Antibody Fv design against a Nostoc HNH endonuclease motif protein

The binder covered a patch of loops and adjoining helices on the target, an HNH endonuclease signature motif containing protein from an unclassified Nostoc. All structures and binding effects here were model predictions, and experiments might show otherwise.

Target: MAHPNIDQRRHYVKILLGKGVYIDFKMKLEIGIIFACSHSAITADILALTRNKNLPTPHVSQNMRNKIRQRDGILCQYCGSKSLHKEYVVEHVIPASRGGVARPYNLVIACQSCNSIKGKSVWIPNNIEAITKDYSEWRIYIMELATNHQKII

Starting Fv: VH: QVQLQQPGAELVKPGASVKMSCKASGYTYPPYKMTWVKQRPGQGLEWIGDIAHGSGSTNYNEKFKSKATLTVDTSSSTAYMQLRSLTSEDSAVYYCARRPNVIPIDGPDEFYWGQGTSVTVSS VL: DIVLTQSPVSLAVSLGQRATISCRASESLYLLFFSLLYWYQQKPGQAPKLLIYRASNLQSGIPARFSGSGSRTDFTLTIHPVEADDVATYYCQQDRNNRWTFGGGTKLEIK

The two are predicted to dock like this:
């Protein structure tokens, strides 16, 4: 098993905090097993991340919605249909229920049909490579979703 | 179960045009593109282009841009390919294939193929 | 365009033995953590039949004696054990750049 670097560990902690998860002592021990570190290292990550307003938020602000609509225009990023008279939704590529964050690299414009049918699945939108700001974070999370390896959590 | 219905055969004259259909039945989600493939007798597979079902956006192989026109009727779930200025080189089986417009990370890719339309261009 | 080179052009394999078909791409087919490489079986008069999706995933309904391996540019279809029903032409196909290309095909025969 390869030892993940501190950036990968902090990304995982950041995702949990962005979901509003309370990281208790038991979870710190479990995360420590995953990343081969002490629970004290996880506490330091939490403190470093909570000291800064760059933490992911669980909801999509109106300002964020406006940014995504300006970026994606009127096209559903899954089916390509145009929004002629009905405003499409801003939706999480990785669902919030599965740890998806409300950041531009995980948000796209989608029609209501695609959003509803997609549900808790993860679909790769047409513009994913163009919008991903932190490929490393997205890759780690997607690998965890797709892997057949056992996980402690 | 998704099925793609194509007419079995088309007999056409040189210089004419032919418009063939590919009708999808069954459930059409997740989002898909209808893709067209040419196969001459005893030859390999050659991609013509595709059309996104929802948007009608097309993507052509440069070799076929002047030969083929792809359209879609979303209300009937039918894609069309028109071939123009037919020659004997256009005699082939033409397949439609449905491919996902998206990649489902936690599920299989769902590719479906029609049985092909045999086009014969005879003088 | 991304060129796919299949080898061999044809092969003959005894029943119960292993058949190995190679596909090499002129550019990486890698997207995120998988490769957009697909394997098809085609019998005369029939449409291509998908065997393997995204390089290594067995399509539903396909026997486990078919397997795919490889990443980025070098890919392999393996059939083990080979059965009489496997006589067909096999194609690789890529979808990495939204412009499909196919390998030239490999004919499998029984010795």
């Amino acid at each position: 098993m390869a030892h993940p670097n501190i950036d990968q560990r902090r990304h995982y902690v950041k995702i949990l905090l962005g979901k509003g998860v309370y990281i208790d002592f038991k979870m710190k021990l479990e995360i420590g097993i995953i990343f081969a570190c002490s629970h004290s290292a996880i506490t330091a990550d939490i403190l470093a991340l909570t000291r800064n307003k760059n933490l992911p938020t669980p909801h999509v602000s109106q300002n964020m919605r406006n940014k995504i609509r300006q970026r994606d225009g009127i096209l559903c990023q899954y089916c390509g249909s145009k929004s002629l008279h009905k405003e499409y939704v801003v939706e999480h590529v990785i669902p919030a229920s599965r740890g998806g964050v409300a950041r531009p690299y995980n948000l796209v414009i989608a029609c209501q049909s695609c959003n509803s049918i997609k549900g808790k699945s993860v679909w790769i939108p047409n513009n994913i490579e163009a919008i991903t700001k932190d490929y490393s974070e997205w890759r780690i999370y997607i690998m965890e979703l797709a892997t057949n390896h056992q996980k402690i959590i | 179960q998704v099925q793609l219905q194509q007419p079995g055969a088309e007999l056409v004259k040189p210089g004419a045009s032919v418009k063939m259909s590919c009708k999808a039945s069954g459930y059409t989600y997740p989002p898909y593109k209808m893709t067209w493939v040419k196969q001459r007798p005893g030859q390999g597979l050659e991609w013509i282009g595709d059309i996104a079902h929802g948007s009608g956006s097309t993507n052509y192989n440069e070799k076929f841009k002047s030969k083929a026109t792809l359209t879609v009727d979303t209300s009937s779930s039918t894609a069309y390919m028109q071939l123009r200025s037919l020659t004997s080189e256009d005699s082939a089986v033409y397949y439609c294939a449905r491919r996902p417009n998206v990649i489902p990370i936690d599920g299989p890719d769902e590719f479906y193929w029609g049985q092909g339309t045999s086009v014969t261009v005879s003088s | 365009d991304i060129v796919l080179t299949q080898s061999p052009v044809s092969l003959a394999v005894s029943l119960g033995q292993r058949a190995t078909i190679s596909c090499r791409a002129s550019e990486s087919l890698y997207l995120l953590f998988f490769s957009l490489l697909y394997w098809y079986q085609q019998k005369p008069g029939q449409a291509p039949k998908l065997l393997i999706y995204r390089a290594s995933n067995l399509q539903s309904g396909i026997p486990a004696r078919f397997s795919g391996s490889g990443s980025r540019t070098d890919f392999t279809l393996t059939i083990h054990p080979v059965e009489a029903d496997d006589v067909a032409t096999y194609y690789c196909q890529q979808d990495r750049n939204n412009r499909w290309t196919f390998g030239g095909g490999t004919k499998l025969e029984i010795k």

Numbering is sequential along each chain. Binder residues are marked VH or VL, and unmarked residues are the target's. Initially, CDR-H3 formed backbone hydrogen bonds with Val122 and Ile124, CDR-H1 lay against Tyr78, Cys79 and Trp123, and CDR-L1 reached the helix around Met143.

The first variant combined VH Pro31Met and VH Val102Trp. Both old residues touched Tyr78 and Trp123, and the proline also met Cys79 and Cys114. The edits rendered the binder less potent in prediction. No reliable pose emerged, perhaps because the larger side chains lacked room.

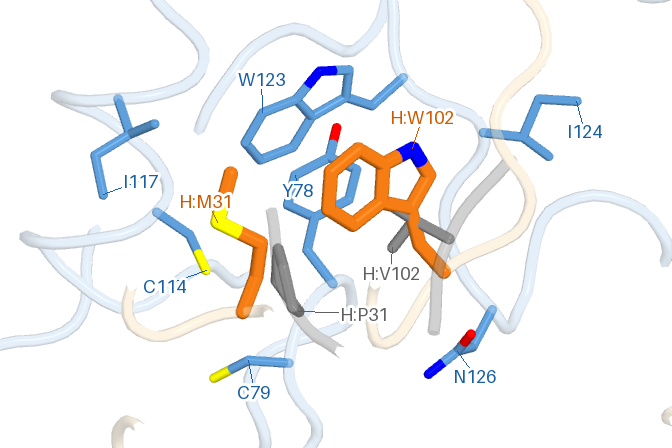
VH Pro31Met and VH Val102Trp near Tyr78 and Trp123, with old side chains gray, new ones orange and target residues blue. Only one of the repeated predictions is pictured each time, with dashes for its possible hydrogen bonds; the text counts only contacts that most of the models share.

VH Ile105Val and VL Leu31Tyr replaced an isoleucine touching Val122, Ile124 and Ile142 and a leucine touching Glu129. Of the two, starting design and variant, the better predicted binder was by far the variant, and both edits were kept. The valine retained the backbone bond to Val122 but lost Ile142, the tyrosine added Ile128, and VH Asn101 gained a hydrogen bond to Asn126. Either edit may have seated the loops better.

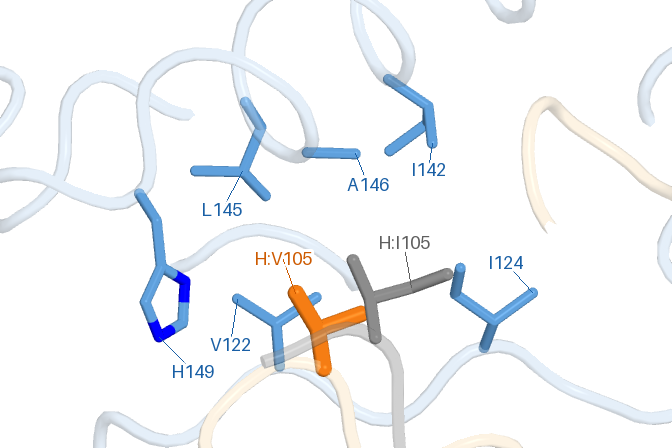
VH Ile105Val near Val122, Ile124 and Ile142.

Next came VH Tyr29Ile, VL Tyr31Phe and VL Leu32Lys. The VH tyrosine had touched Cys114, Ile117 and Trp123, and the VL pair Ile124, Ile128, Glu129 and Arg139. The variant's predicted grip loosened sharply. Its placement was uncertain, but lysine plausibly suited neither the isoleucines nor the positive Arg139.

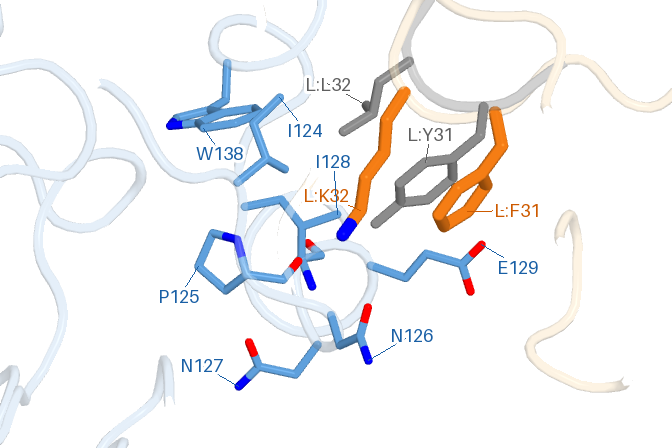
VL Leu32Lys and VL Tyr31Phe near Ile124 and Ile128, laid onto the earlier pose.

VH Tyr29Met and VH Asn101Pro replaced the same VH tyrosine and an asparagine bonded to Asn126 and the Tyr78 backbone. Computed affinity stood far below that of the best design so far. No dependable complex resulted, possibly because proline cannot donate hydrogen bonds.

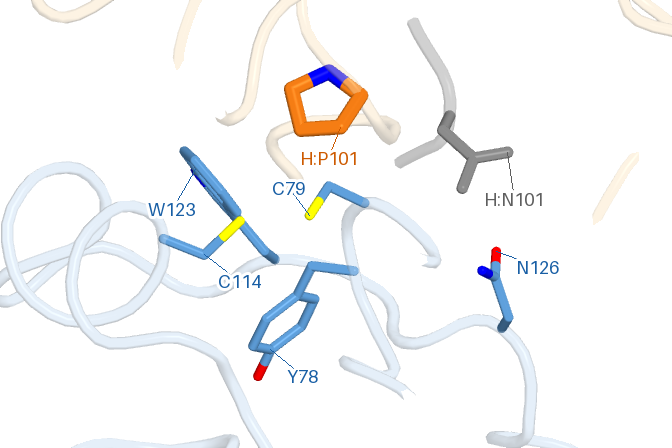
VH Asn101Pro near Tyr78 and Asn126.

VH Tyr29Phe and VH Pro30Val changed two residues resting on Trp123, while VL Phe33Tyr changed one against Arg139, Ile142 and Met143. Predicted binding was weaker. The new VH residues only grazed Ile117 and Trp123, and the VL tyrosine lay on Met143, Glu144 and Thr147. Looser CDR-H1 packing was a likely cost.

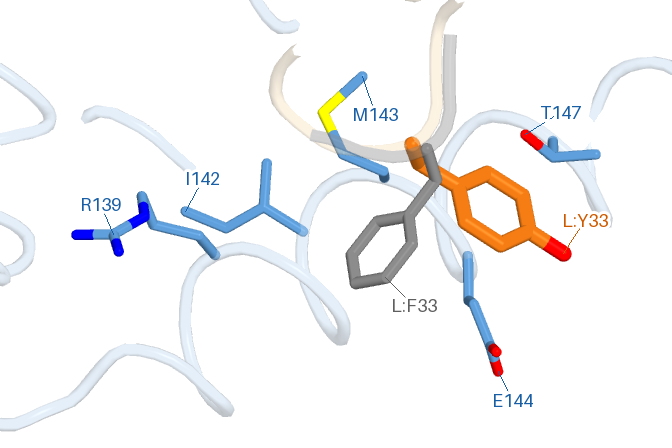
VL Phe33Tyr near Met143, Glu144 and Thr147.

VH Tyr27Phe and VH Asp106Lys altered a tyrosine grazing Ile117 and an aspartate bonded to Arg98 and the Val122 backbone. The predicted outcome was a large loss of binding. The pose was unresolved, and a salt bridge to Arg98 had probably become a repulsion.

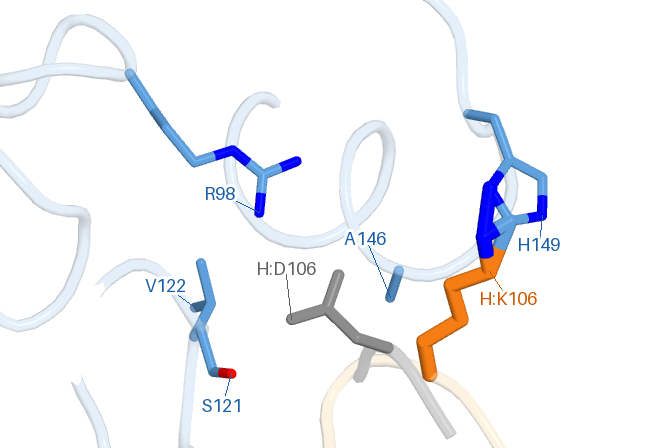
VH Asp106Lys near Arg98 and Val122.

VH Pro31Val and VL Phe34Asn replaced the proline on Tyr78, Cys79 and Trp123 and a phenylalanine on Ile124. They rendered the modelled binder far less potent. It had no settled position, and either a branched residue in the proline's niche or a polar one against Ile124 could have been responsible.

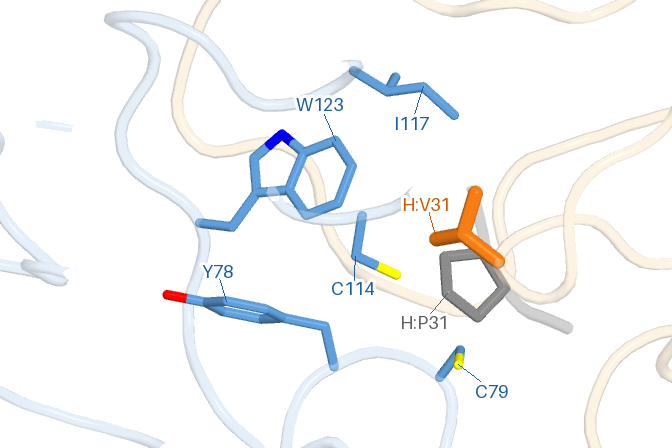
VH Pro31Val near Tyr78, Cys79 and Trp123.

VH Tyr27Phe and VH Pro31Leu revisited the tyrosine near Ile117 and that same proline. Between this variant and the best design so far, predicted binding strongly favored the latter. The variant could not be placed reliably, again suggesting that the niche preferred proline's compact, rigid ring.

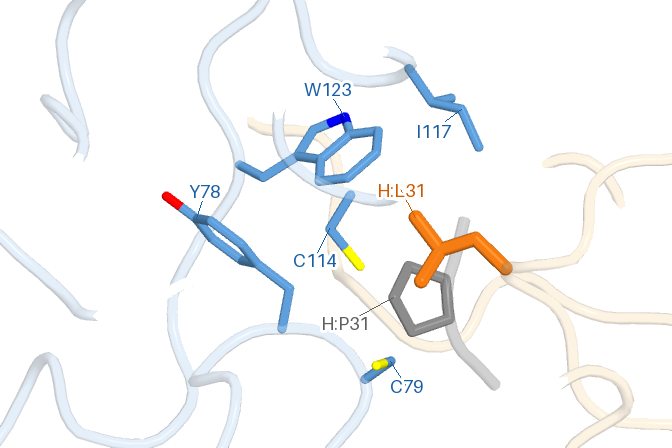
VH Pro31Leu near Tyr78, Cys79 and Trp123.

VH Ser55Leu and VH Asn101Tyr changed a serine against Gly80 and the asparagine bonded to Tyr78 and Asn126. The modelled grip loosened greatly. No clear pose remained, perhaps because bulky groups crowded sites suited to small polar ones.

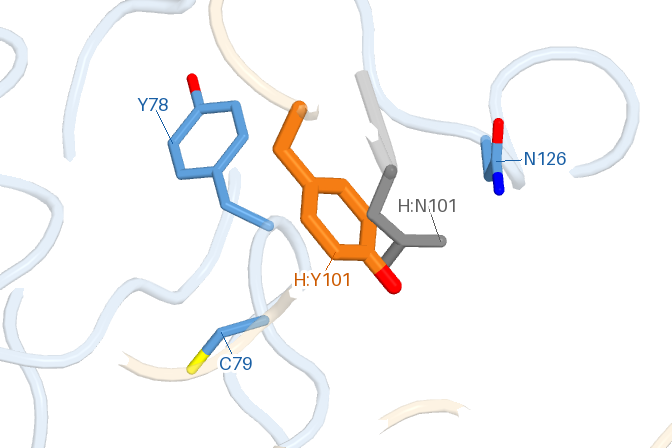
VH Asn101Tyr near Tyr78 and Asn126, laid onto the earlier pose.

VH Pro31Lys, VH Lys33Arg and VH Arg99Tyr replaced the proline on Trp123, a lysine brushing Asn126 and an arginine without lasting contact. Predicted affinity fell far below that of the best design so far. The geometry was uncertain, though a charge in the proline's nonpolar niche was a likely penalty.

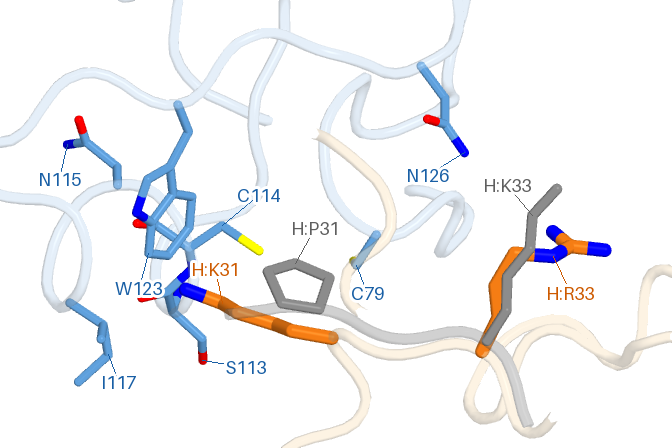
VH Pro31Lys and VH Lys33Arg near Cys79, Trp123 and Asn126, laid onto the earlier pose.

VH Arg99His and VL Tyr31His changed that arginine and the tyrosine on Ile128 and Glu129. Computed binding was weaker. VH His99 stayed unengaged, while VL His31 hydrogen-bonded to Glu129 but lost Ile128, and VH Val102 lost Ile124. The new bond apparently did not repay the lost hydrophobic packing.

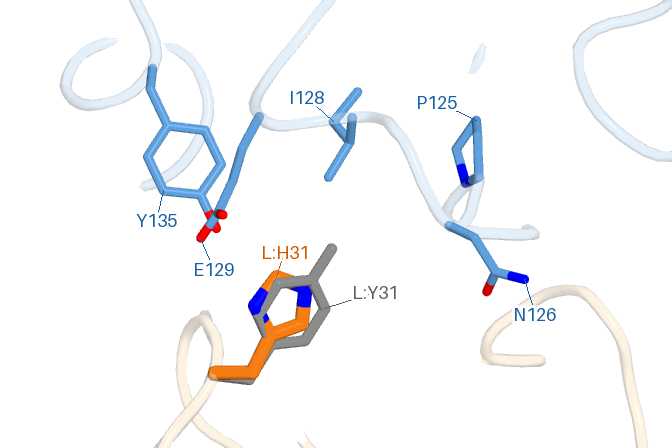
VL Tyr31His near Ile128 and Glu129.

VH Tyr29Ile, VH Val102Thr and VH Ile103Val altered two residues touching Trp123 and one paired with the Ile124 backbone. The modelled outcome was a heavy loss of binding. Without a trustworthy pose the cause stayed open, though threonine brought a hydroxyl to a hydrophobic site.

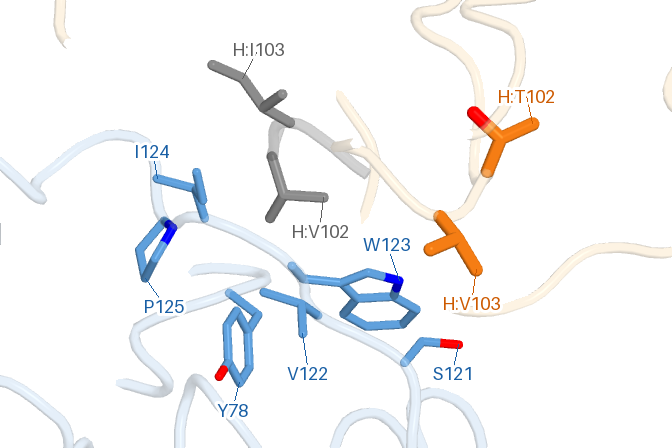
VH Val102Thr and VH Ile103Val near Trp123 and Ile124, laid onto the earlier pose.

VH Pro104Asn and VL Leu32Ser replaced a proline skimming Val122 and Trp123 and a leucine on Ile124, Ile128 and Arg139. They rendered the binder more potent in prediction and were kept. The asparagine rested on Trp123, the serine hydrogen-bonded to Tyr135, and VL Tyr31 bonded to the Pro125 backbone. Together these may have outweighed VH Tyr29 losing Cys114.

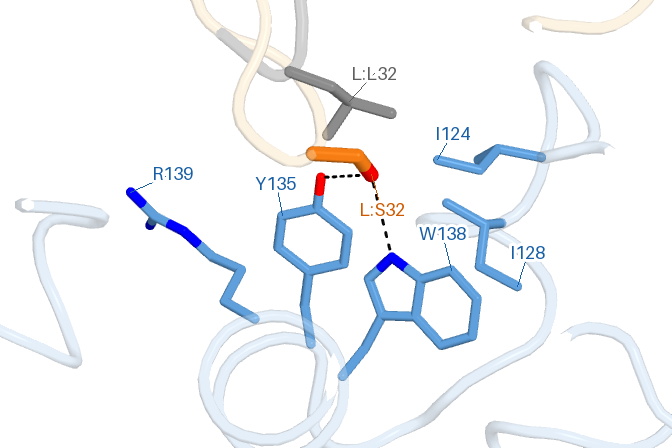
VL Leu32Ser near Ile124 and Tyr135.

VH Val105Leu and VL Ser32Val changed the valine on Val122 and Ile124 and the serine bonded to Tyr135. Of this variant and the best design so far, neither was clearly the better predicted binder, and the edits were dropped. The leucine preserved the old contacts, while VL Val32 met Trp138, perhaps offsetting the lost hydrogen bonds.

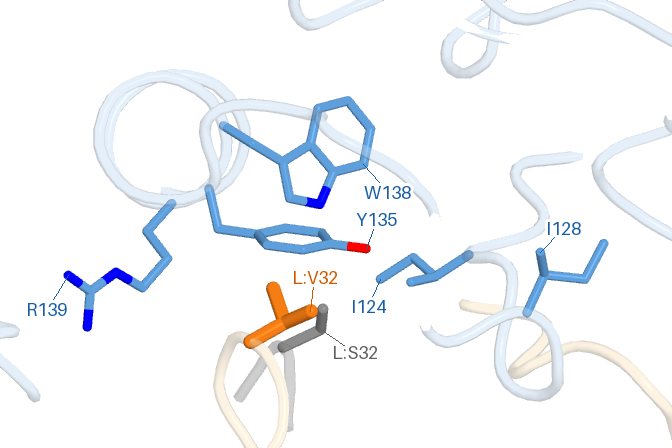
VL Ser32Val near Tyr135 and Trp138.

VH Val102Met and VL Arg96His replaced a valine on Tyr78 and Trp123 and an arginine salt-bridged to Glu129. The predicted grip loosened. Methionine kept only Trp123 and histidine found no stable partner, so either loss could have mattered.

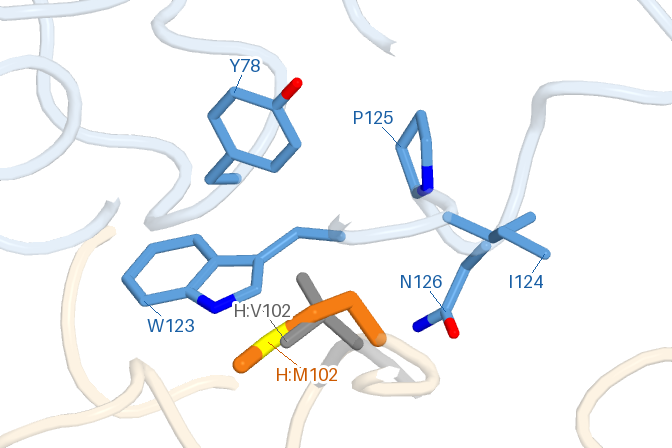
VH Val102Met near Tyr78 and Trp123.

VH Ala52Leu, VL Tyr30Leu and VL Ser32Leu changed two residues without persistent contacts and the serine on Ile124 and Tyr135. Predicted affinity stood above that of the best design so far, and all three were kept. VH Leu52 reached Cys79, VL Leu30 brushed Glu129, and the restored VL Leu32 met Glu129, Trp138 and Arg139. VH Val105 added Leu145 and Ala146, so broader nonpolar packing was a plausible reason.

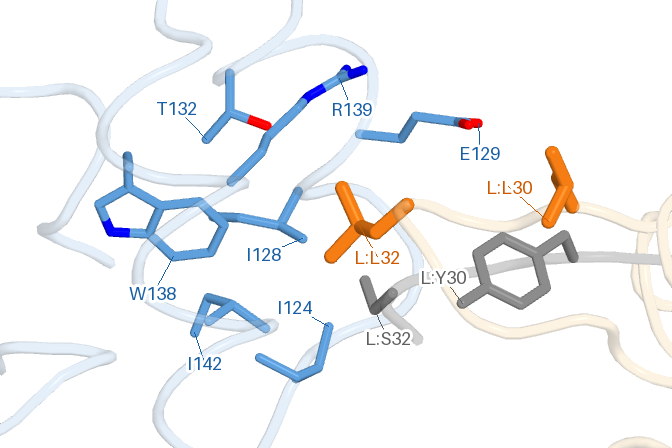
VL Ser32Leu and VL Tyr30Leu near Glu129, Trp138 and Arg139.

That variant was the best overall, predicted to bind far better than the start. It carried VH Ala52Leu, VH Pro104Asn, VH Ile105Val, VL Tyr30Leu and VL Leu31Tyr.

Final Fv: VH: QVQLQQPGAELVKPGASVKMSCKASGYTYPPYKMTWVKQRPGQGLEWIGDILHGSGSTNYNEKFKSKATLTVDTSSSTAYMQLRSLTSEDSAVYYCARRPNVINVDGPDEFYWGQGTSVTVSS VL: DIVLTQSPVSLAVSLGQRATISCRASESLLYLFFSLLYWYQQKPGQAPKLLIYRASNLQSGIPARFSGSGSRTDFTLTIHPVEADDVATYYCQQDRNNRWTFGGGTKLEIK

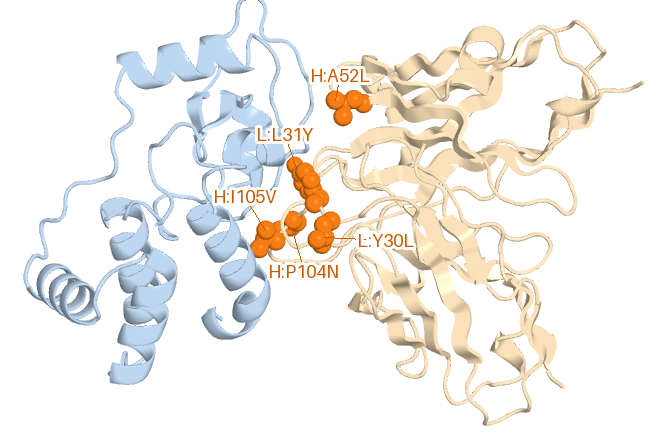
The final complex, with the target pale blue, the binder pale orange and side chains differing from the start as orange spheres.

The predictions favored a CDR-H3 paired with the backbone of Ile124 and Val122 through VH Ile103 and VH Val105, with compact VH Pro31 and VH Val102 against Tyr78 and Trp123, and VH Tyr29 on Ile117. The preferred polar anchors were VH Asn101 for Tyr78 and Asn126, acidic VH Asp106 for Arg98, and basic VL Arg96 for Glu129. Tyrosine suited VL 31, where it both packed and hydrogen-bonded, while VL Phe33 and VL Phe34 covered the helix and VH Leu52 extended the contact with Cys79. VL 32 accommodated leucine, serine or valine.

Because edits always came in groups, these single-position preferences remained inferences. With that caveat, the predictions argued against replacing VH Pro31, VH Tyr29 or VH Asn101, making VH 102 larger or polar, putting lysine at VL 32, or breaking either salt bridge.